# Mutating a minibinder against a GCN5-related N-acetyltransferase

The target is a GCN5-related N-acetyltransferase from Saprospirales.

Target sequence: MQNIYLIREGTIAEVVGLSLLIPEFSAPYQEDEYTLRLQGVPSLILVAEHADRVVGFKVGYAKRAEIFYSWMGAVLPEYRQAGVAKALAQAQENWAKLHGFQFIQCKTRNRLKAMLHFALGNGFDIIGVEKREVVGEYRILLQKFL

Starting binder: MKKPTLTKKEALEIAKEIEKKVPGDPFIKDLGVTPENNALAVQFPKNKDGKKFIYAIIPYKKE

All structures and binding outcomes here are computational predictions, and none has been measured.

## Mutant 1

What do Q43I, F53P and I57L do to the starting binder, our first reference?

Result: They are predicted to improve binding, and this mutant becomes the reference. Binder Leu57 keeps the backbone hydrogen bond to target Tyr5 and trades contact with Ile7 for Gly83 and Val84, perhaps fitting that nonpolar patch better. Binder Pro53 retains target Leu6 but loses Arg8, while binder Ile43 makes no lasting contact. No single mutation can be credited.

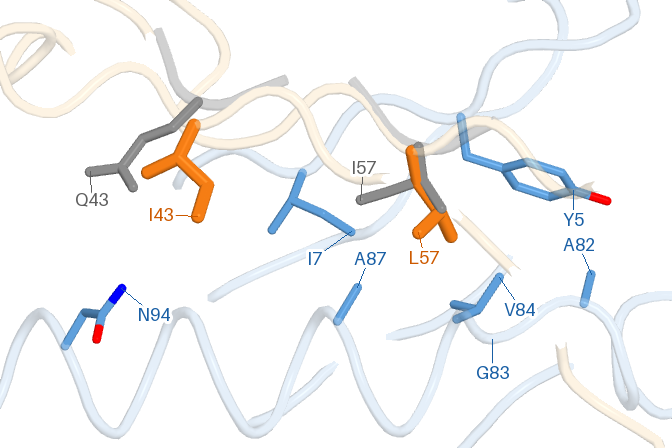
I57L and Q43I near target Tyr5, Val84 and Asn94, with old side chains gray, new ones orange and target residues blue. Throughout, dashed lines are the polar contacts of just the one model drawn; the text follows the consensus of the predictions, so the two can differ.

## Mutant 2

How do M1R, K52L and A56H fare?

Result: The mutant scores below the reference. Binder Leu52 reaches target Glu9, Leu44 and Leu46, while binder Arg1 changes little. Target Leu6 now meets binder His56 instead of Pro53, and binder Ile54 loses its backbone hydrogen bond to target Ile7. The added contacts may come at the expense of strand pairing.

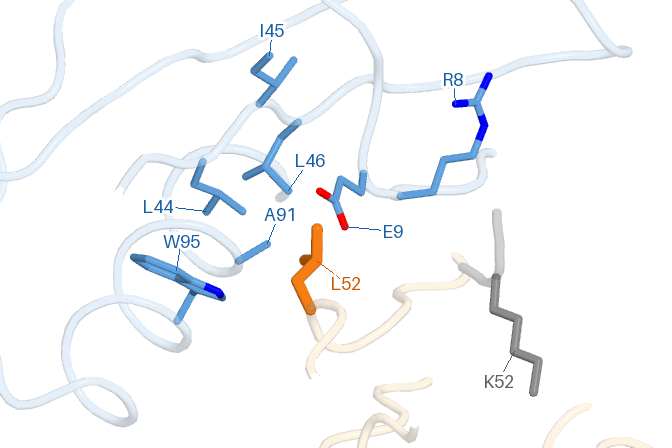
K52L near target Glu9, Leu44 and Leu46, with the old binder laid onto the new pose.

## Mutant 3

What follows from I14K, Y55W and A56D?

Result: The modelled interface deteriorates sharply, and the binder cannot be placed reliably. In the reference, binder Ile14 rests against target Ile4, and binder Tyr55 and Ala56 lie along the target's first strand. Two new charges near nonpolar residues, or the bulkier ring, could be responsible.

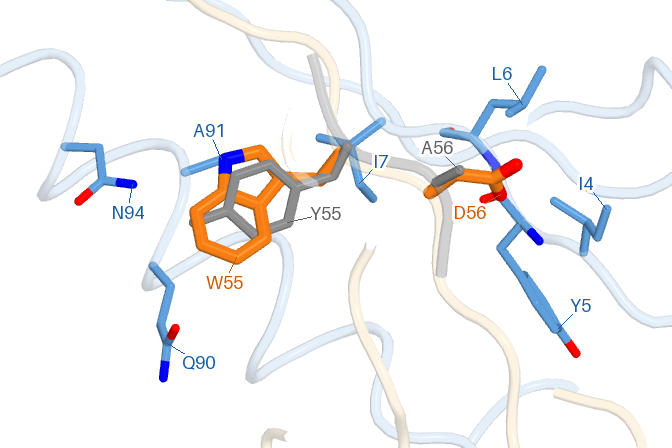
Y55W and A56D laid onto the reference pose, near target Leu6, Ile7 and Ala91.

## Mutant 4

What is the effect of F27I with Y55A?

Result: The pair is predicted to be neutral and is not kept. Binder Ala55 gives up the tyrosine's contacts with target Gln90, Ala91 and Asn94 but keeps the backbone bond to Ile7. Binder Val33 and Ile43 gain contacts, and position 27 stays uninvolved. The ring appears dispensable.

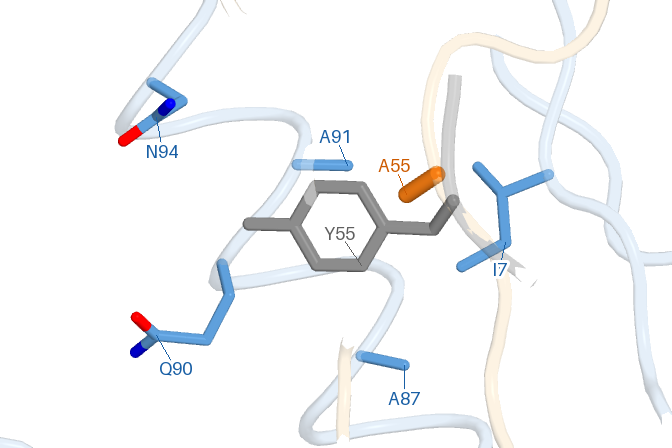
Y55A beside target Ile7, Gln90, Ala91 and Asn94.

## Mutant 5

How does the binder respond to L6G, K29Y and L57P?

Result: These mutations are predicted to impair binding severely, leaving no trustworthy model of the complex. Proline lacks an amide hydrogen, so at binder position 57 it plausibly disrupts strand pairing with target Tyr5. L6G also removes a side chain that meets target Asn3, and K29Y adds a ring near Gln90.

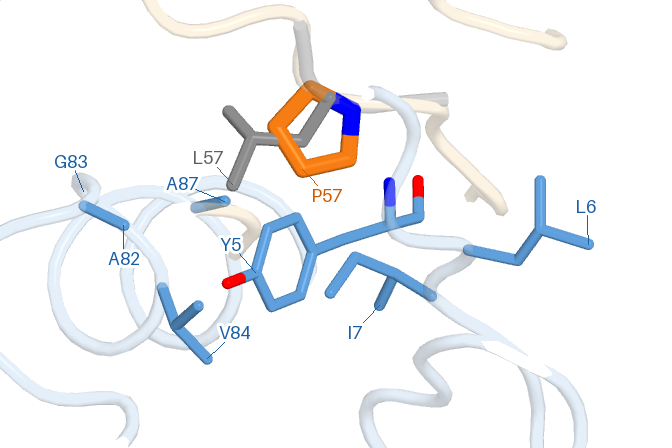
L57P laid onto the reference pose, near target Tyr5, Val84 and Ala87.

## Mutant 6

What happens when Y55A accompanies L57I?

Result: The mutant scores level with the reference, which stays. Binder Ile57 returns to target Ile7 and leaves Gly83 and Val84, and both mutated positions keep their backbone bonds. Either aliphatic side chain seems acceptable at 57, at least alongside Ala55.

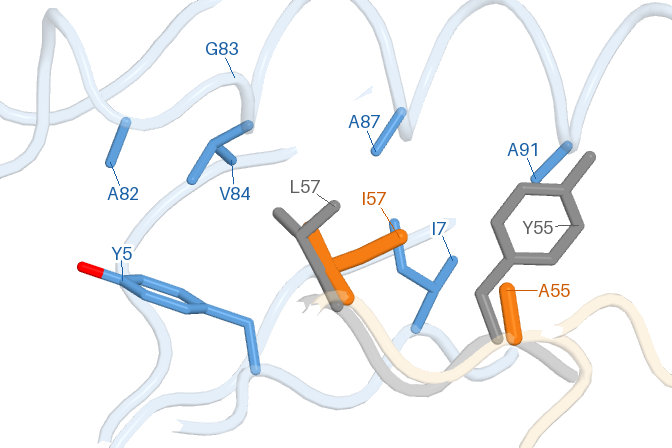
L57I and Y55A near target Tyr5, Ile7 and Ala87.

## Mutant 7

Where do K2P, T34N and Y55A leave the design?

Result: The modelled interface is about as good as before, and the reference stands. Binder Pro2 loses the backbone bond to target Glu78 but touches His50 as well as Tyr79. Binder Asn34 grazes target Gln81, and binder Ala55 again preserves the pairing with target Ile7.

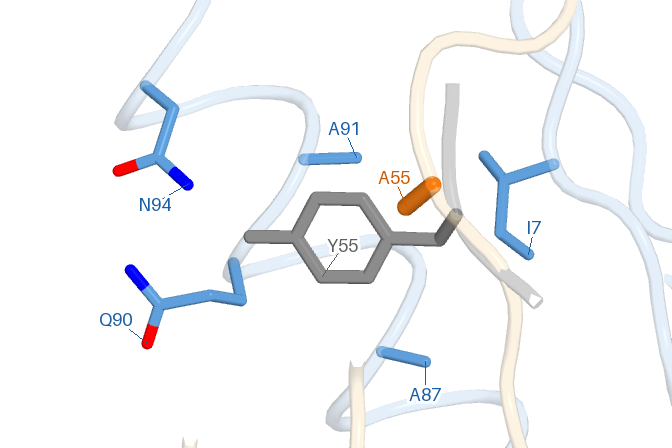
Y55A near target Ile7, Ala87 and Gln90.

## Mutant 8

What do G32D and T34N do together?

Result: The modelled interface improves greatly, making this the new reference. Binder Gly32 only brushes target Lys86, whereas Asp32 forms a hydrogen bond to it involving backbone; its negative charge may also suit the lysine. Binder Asn34 makes faint contact with target Gln81. Since T34N also appears in neutral mutant 7, G32D is the likelier contributor, though it is never tested alone.

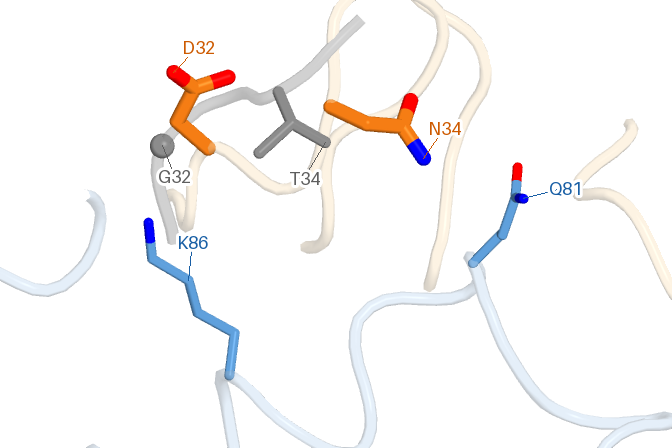
G32D and T34N beside target Gln81 and Lys86.

## Mutant 9

How do L6T, K29N and G50N compare with the reference?

Result: The mutant is far inferior by the score. Binder Thr6 loses the leucine's contact with target Asn3, and binder Asn50 loses the glycine's slight touch on target Arg8 and Glu9. Binder Asn29 still hydrogen-bonds to target Gln90. These modest changes do not explain so large a drop.

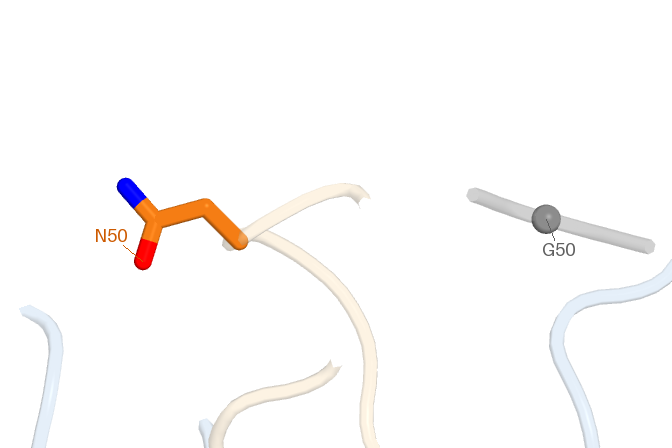
G50N with the old binder laid onto the new pose and no target residue close enough to draw.

## Mutant 10

What comes of pairing K29L with A41L?

Result: The pair is predicted to be strongly deleterious. Binder Leu29 touches target Gln90 but cannot make the lysine's hydrogen bond. Binder Leu41 newly reaches target Ala87 and Gln90, while binder Leu31 and Ile54 lose side-chain contact with target Ala87 and Ile7, respectively. The lost bond, crowding, or both may be responsible.

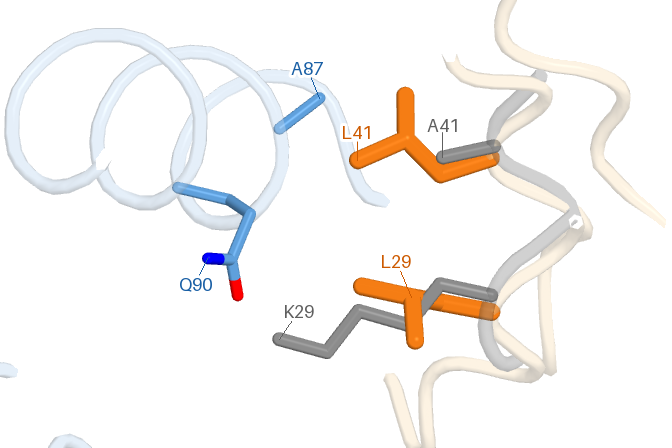
K29L and A41L beside target Ala87 and Gln90.

## Mutant 11

What comes of pairing A41L with Y55A?

Result: This mutant scores above the reference and replaces it. Binder Leu41 again meets target Ala87 and Gln90, this time without displacing other contacts, and binder Ile54 gains target Leu46. Binder Tyr55 also lies against target Gln90 before the change, so trimming it may make room for the leucine. Keeping binder Lys29 could also explain the contrast with mutant 10.

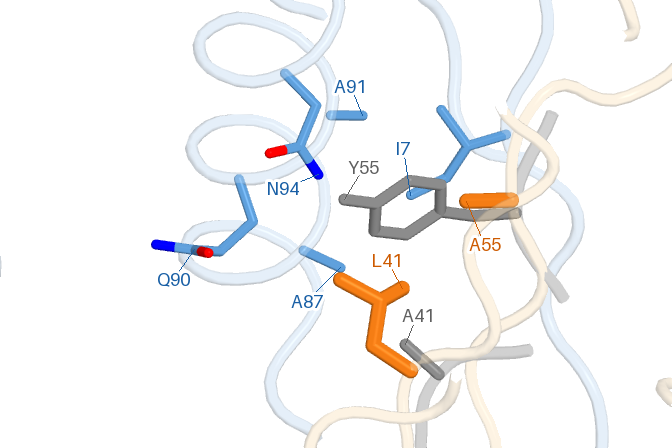
Y55A and A41L near target Ile7, Ala87 and Gln90.

## Mutant 12

How do K2P and K52R affect the design?

Result: They are predicted to impair binding. Binder Pro2 again gives up the bond to target Glu78, and binder Arg52, like the lysine, only skims target Arg8. Binder Ile54 shifts from target Ile7 and Leu46 toward Arg8, and binder Leu31 leaves target Ala87. Because mutant 7 tolerates K2P, this lost nonpolar packing may matter more than the lost bond.

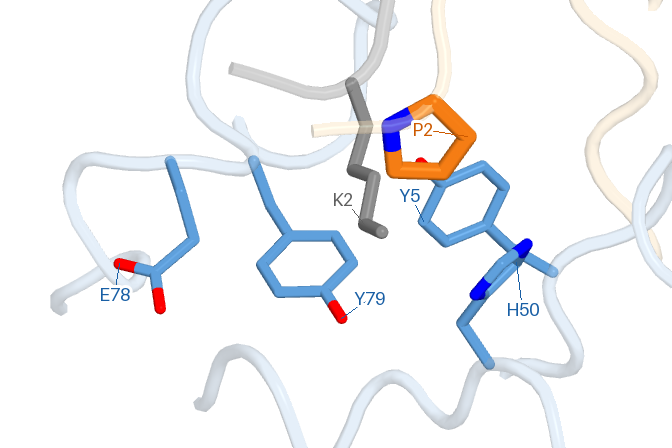
K2P near target His50, Glu78 and Tyr79.

## Mutant 13

What changes with K2H, L57Y and P59S?

Result: The modelled interface deteriorates. All three new side chains add hydrogen bonds: His2 to target Tyr79, Tyr57 to the backbone of target Ala82 and Val84, and Ser59 to that of Ala82. However, binder Val33 loses target Gln81 and Ala82, and binder Leu41 loses target Ala87. Polar groups must shed water to bind, so their bonds may not repay the lost packing.

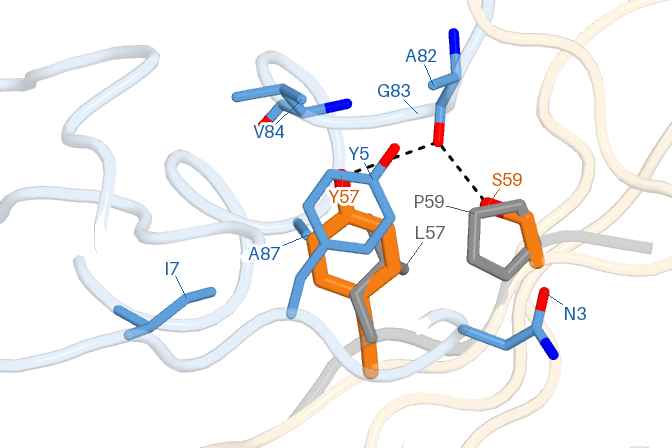
L57Y and P59S near target Tyr5, Ala82 and Val84.

## Mutant 14

How does a mutant with V33S, N34T and A55W score?

Result: It falls far below the reference. Binder Ser33 loses the valine's close fit against target Gln81, Ala82 and Gly83, and binder Thr34 lacks the hydrogen bonds that Asn34 now makes to target Gln81. Binder Trp55 reaches target Ala91, but neighboring binder Ile54 loses target Leu46 and Ile7, including the backbone bond. Both the loosened loop contact and the disturbed strand probably contribute.

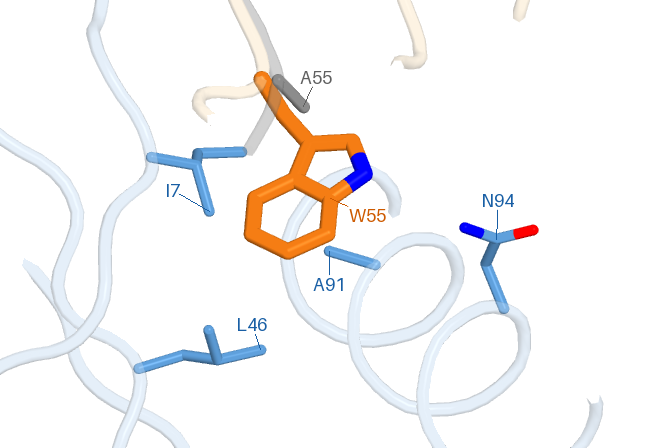
A55W near target Ile7, Leu46 and Ala91.

## Mutant 15

What is the outcome of F27I and I58V?

Result: They are predicted to be neutral and are not carried forward. Binder position 27 loses only a marginal contact with target Asn94, and binder Val58, like the isoleucine, just brushes target Asn3 and Ile4. Both positions seem peripheral.

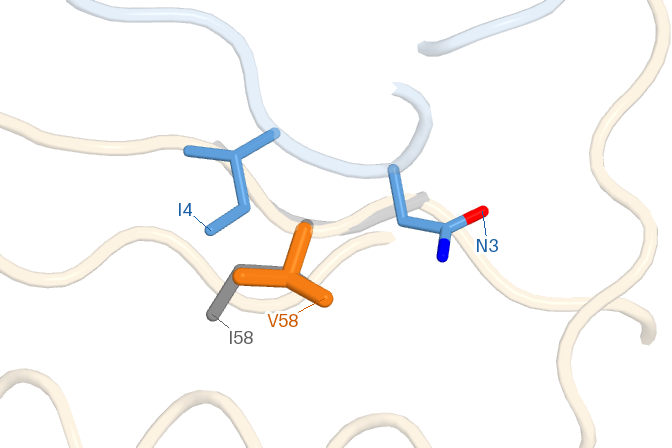
I58V beside target Asn3 and Ile4.

## Mutant 16

What happens with K2P and E19M?

Result: The score is essentially unchanged, as is the choice of reference. Binder Pro2 once more exchanges the bond to target Glu78 for contact with His50. Binder position 19, in the helix, has no persistent target contact as either residue.

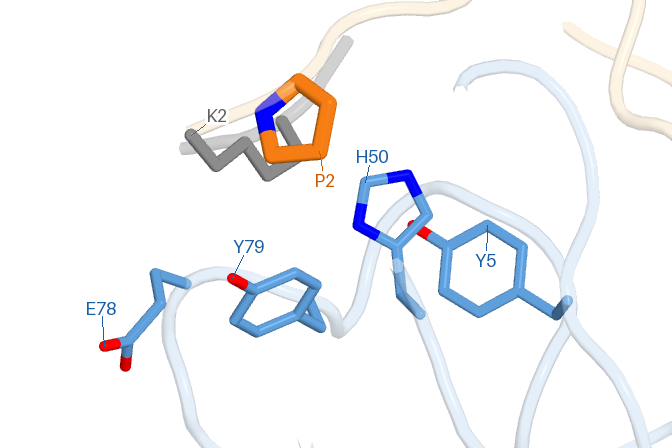
K2P beside target His50, Glu78 and Tyr79.

## The best design and what the predictions favor

Mutant 11 is the best overall and scores far above the start. It carries G32D, T34N, A41L, Q43I, F53P, Y55A and I57L.

Final binder: MKKPTLTKKEALEIAKEIEKKVPGDPFIKDLDVNPENNALLVIFPKNKDGKKPIAALIPYKKE

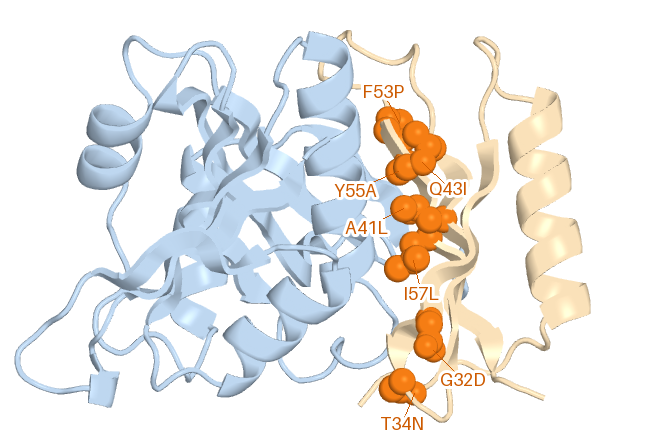
The final complex, with the target pale blue, the binder pale orange and side chains that differ from the start as orange spheres.

The predictions favor a binder strand whose positions 54, 55 and 57 pair through their backbones with target Ile7 and Tyr5. Suitable side chains are isoleucine at 54, leucine or isoleucine at 57, and a small alanine at 55 when binder Leu41 covers target Ala87 and Gln90.

Along the target's loop and helix from Gln81 to Gln90, they favor nonpolar binder Leu31, Val33 and Pro59, together with hydrogen bonds from binder Asp32, Asn34 and Lys29 to target Lys86, Gln81 and Gln90, respectively.

The predictions disfavor mutants with tryptophan at binder position 55, histidine or aspartate at 56, proline or tyrosine at 57, serine at 33, or a replacement for Lys29, although each is tested only alongside other mutations. In general, they disfavor new contacts that cost the binder its strand pairing or existing nonpolar packing.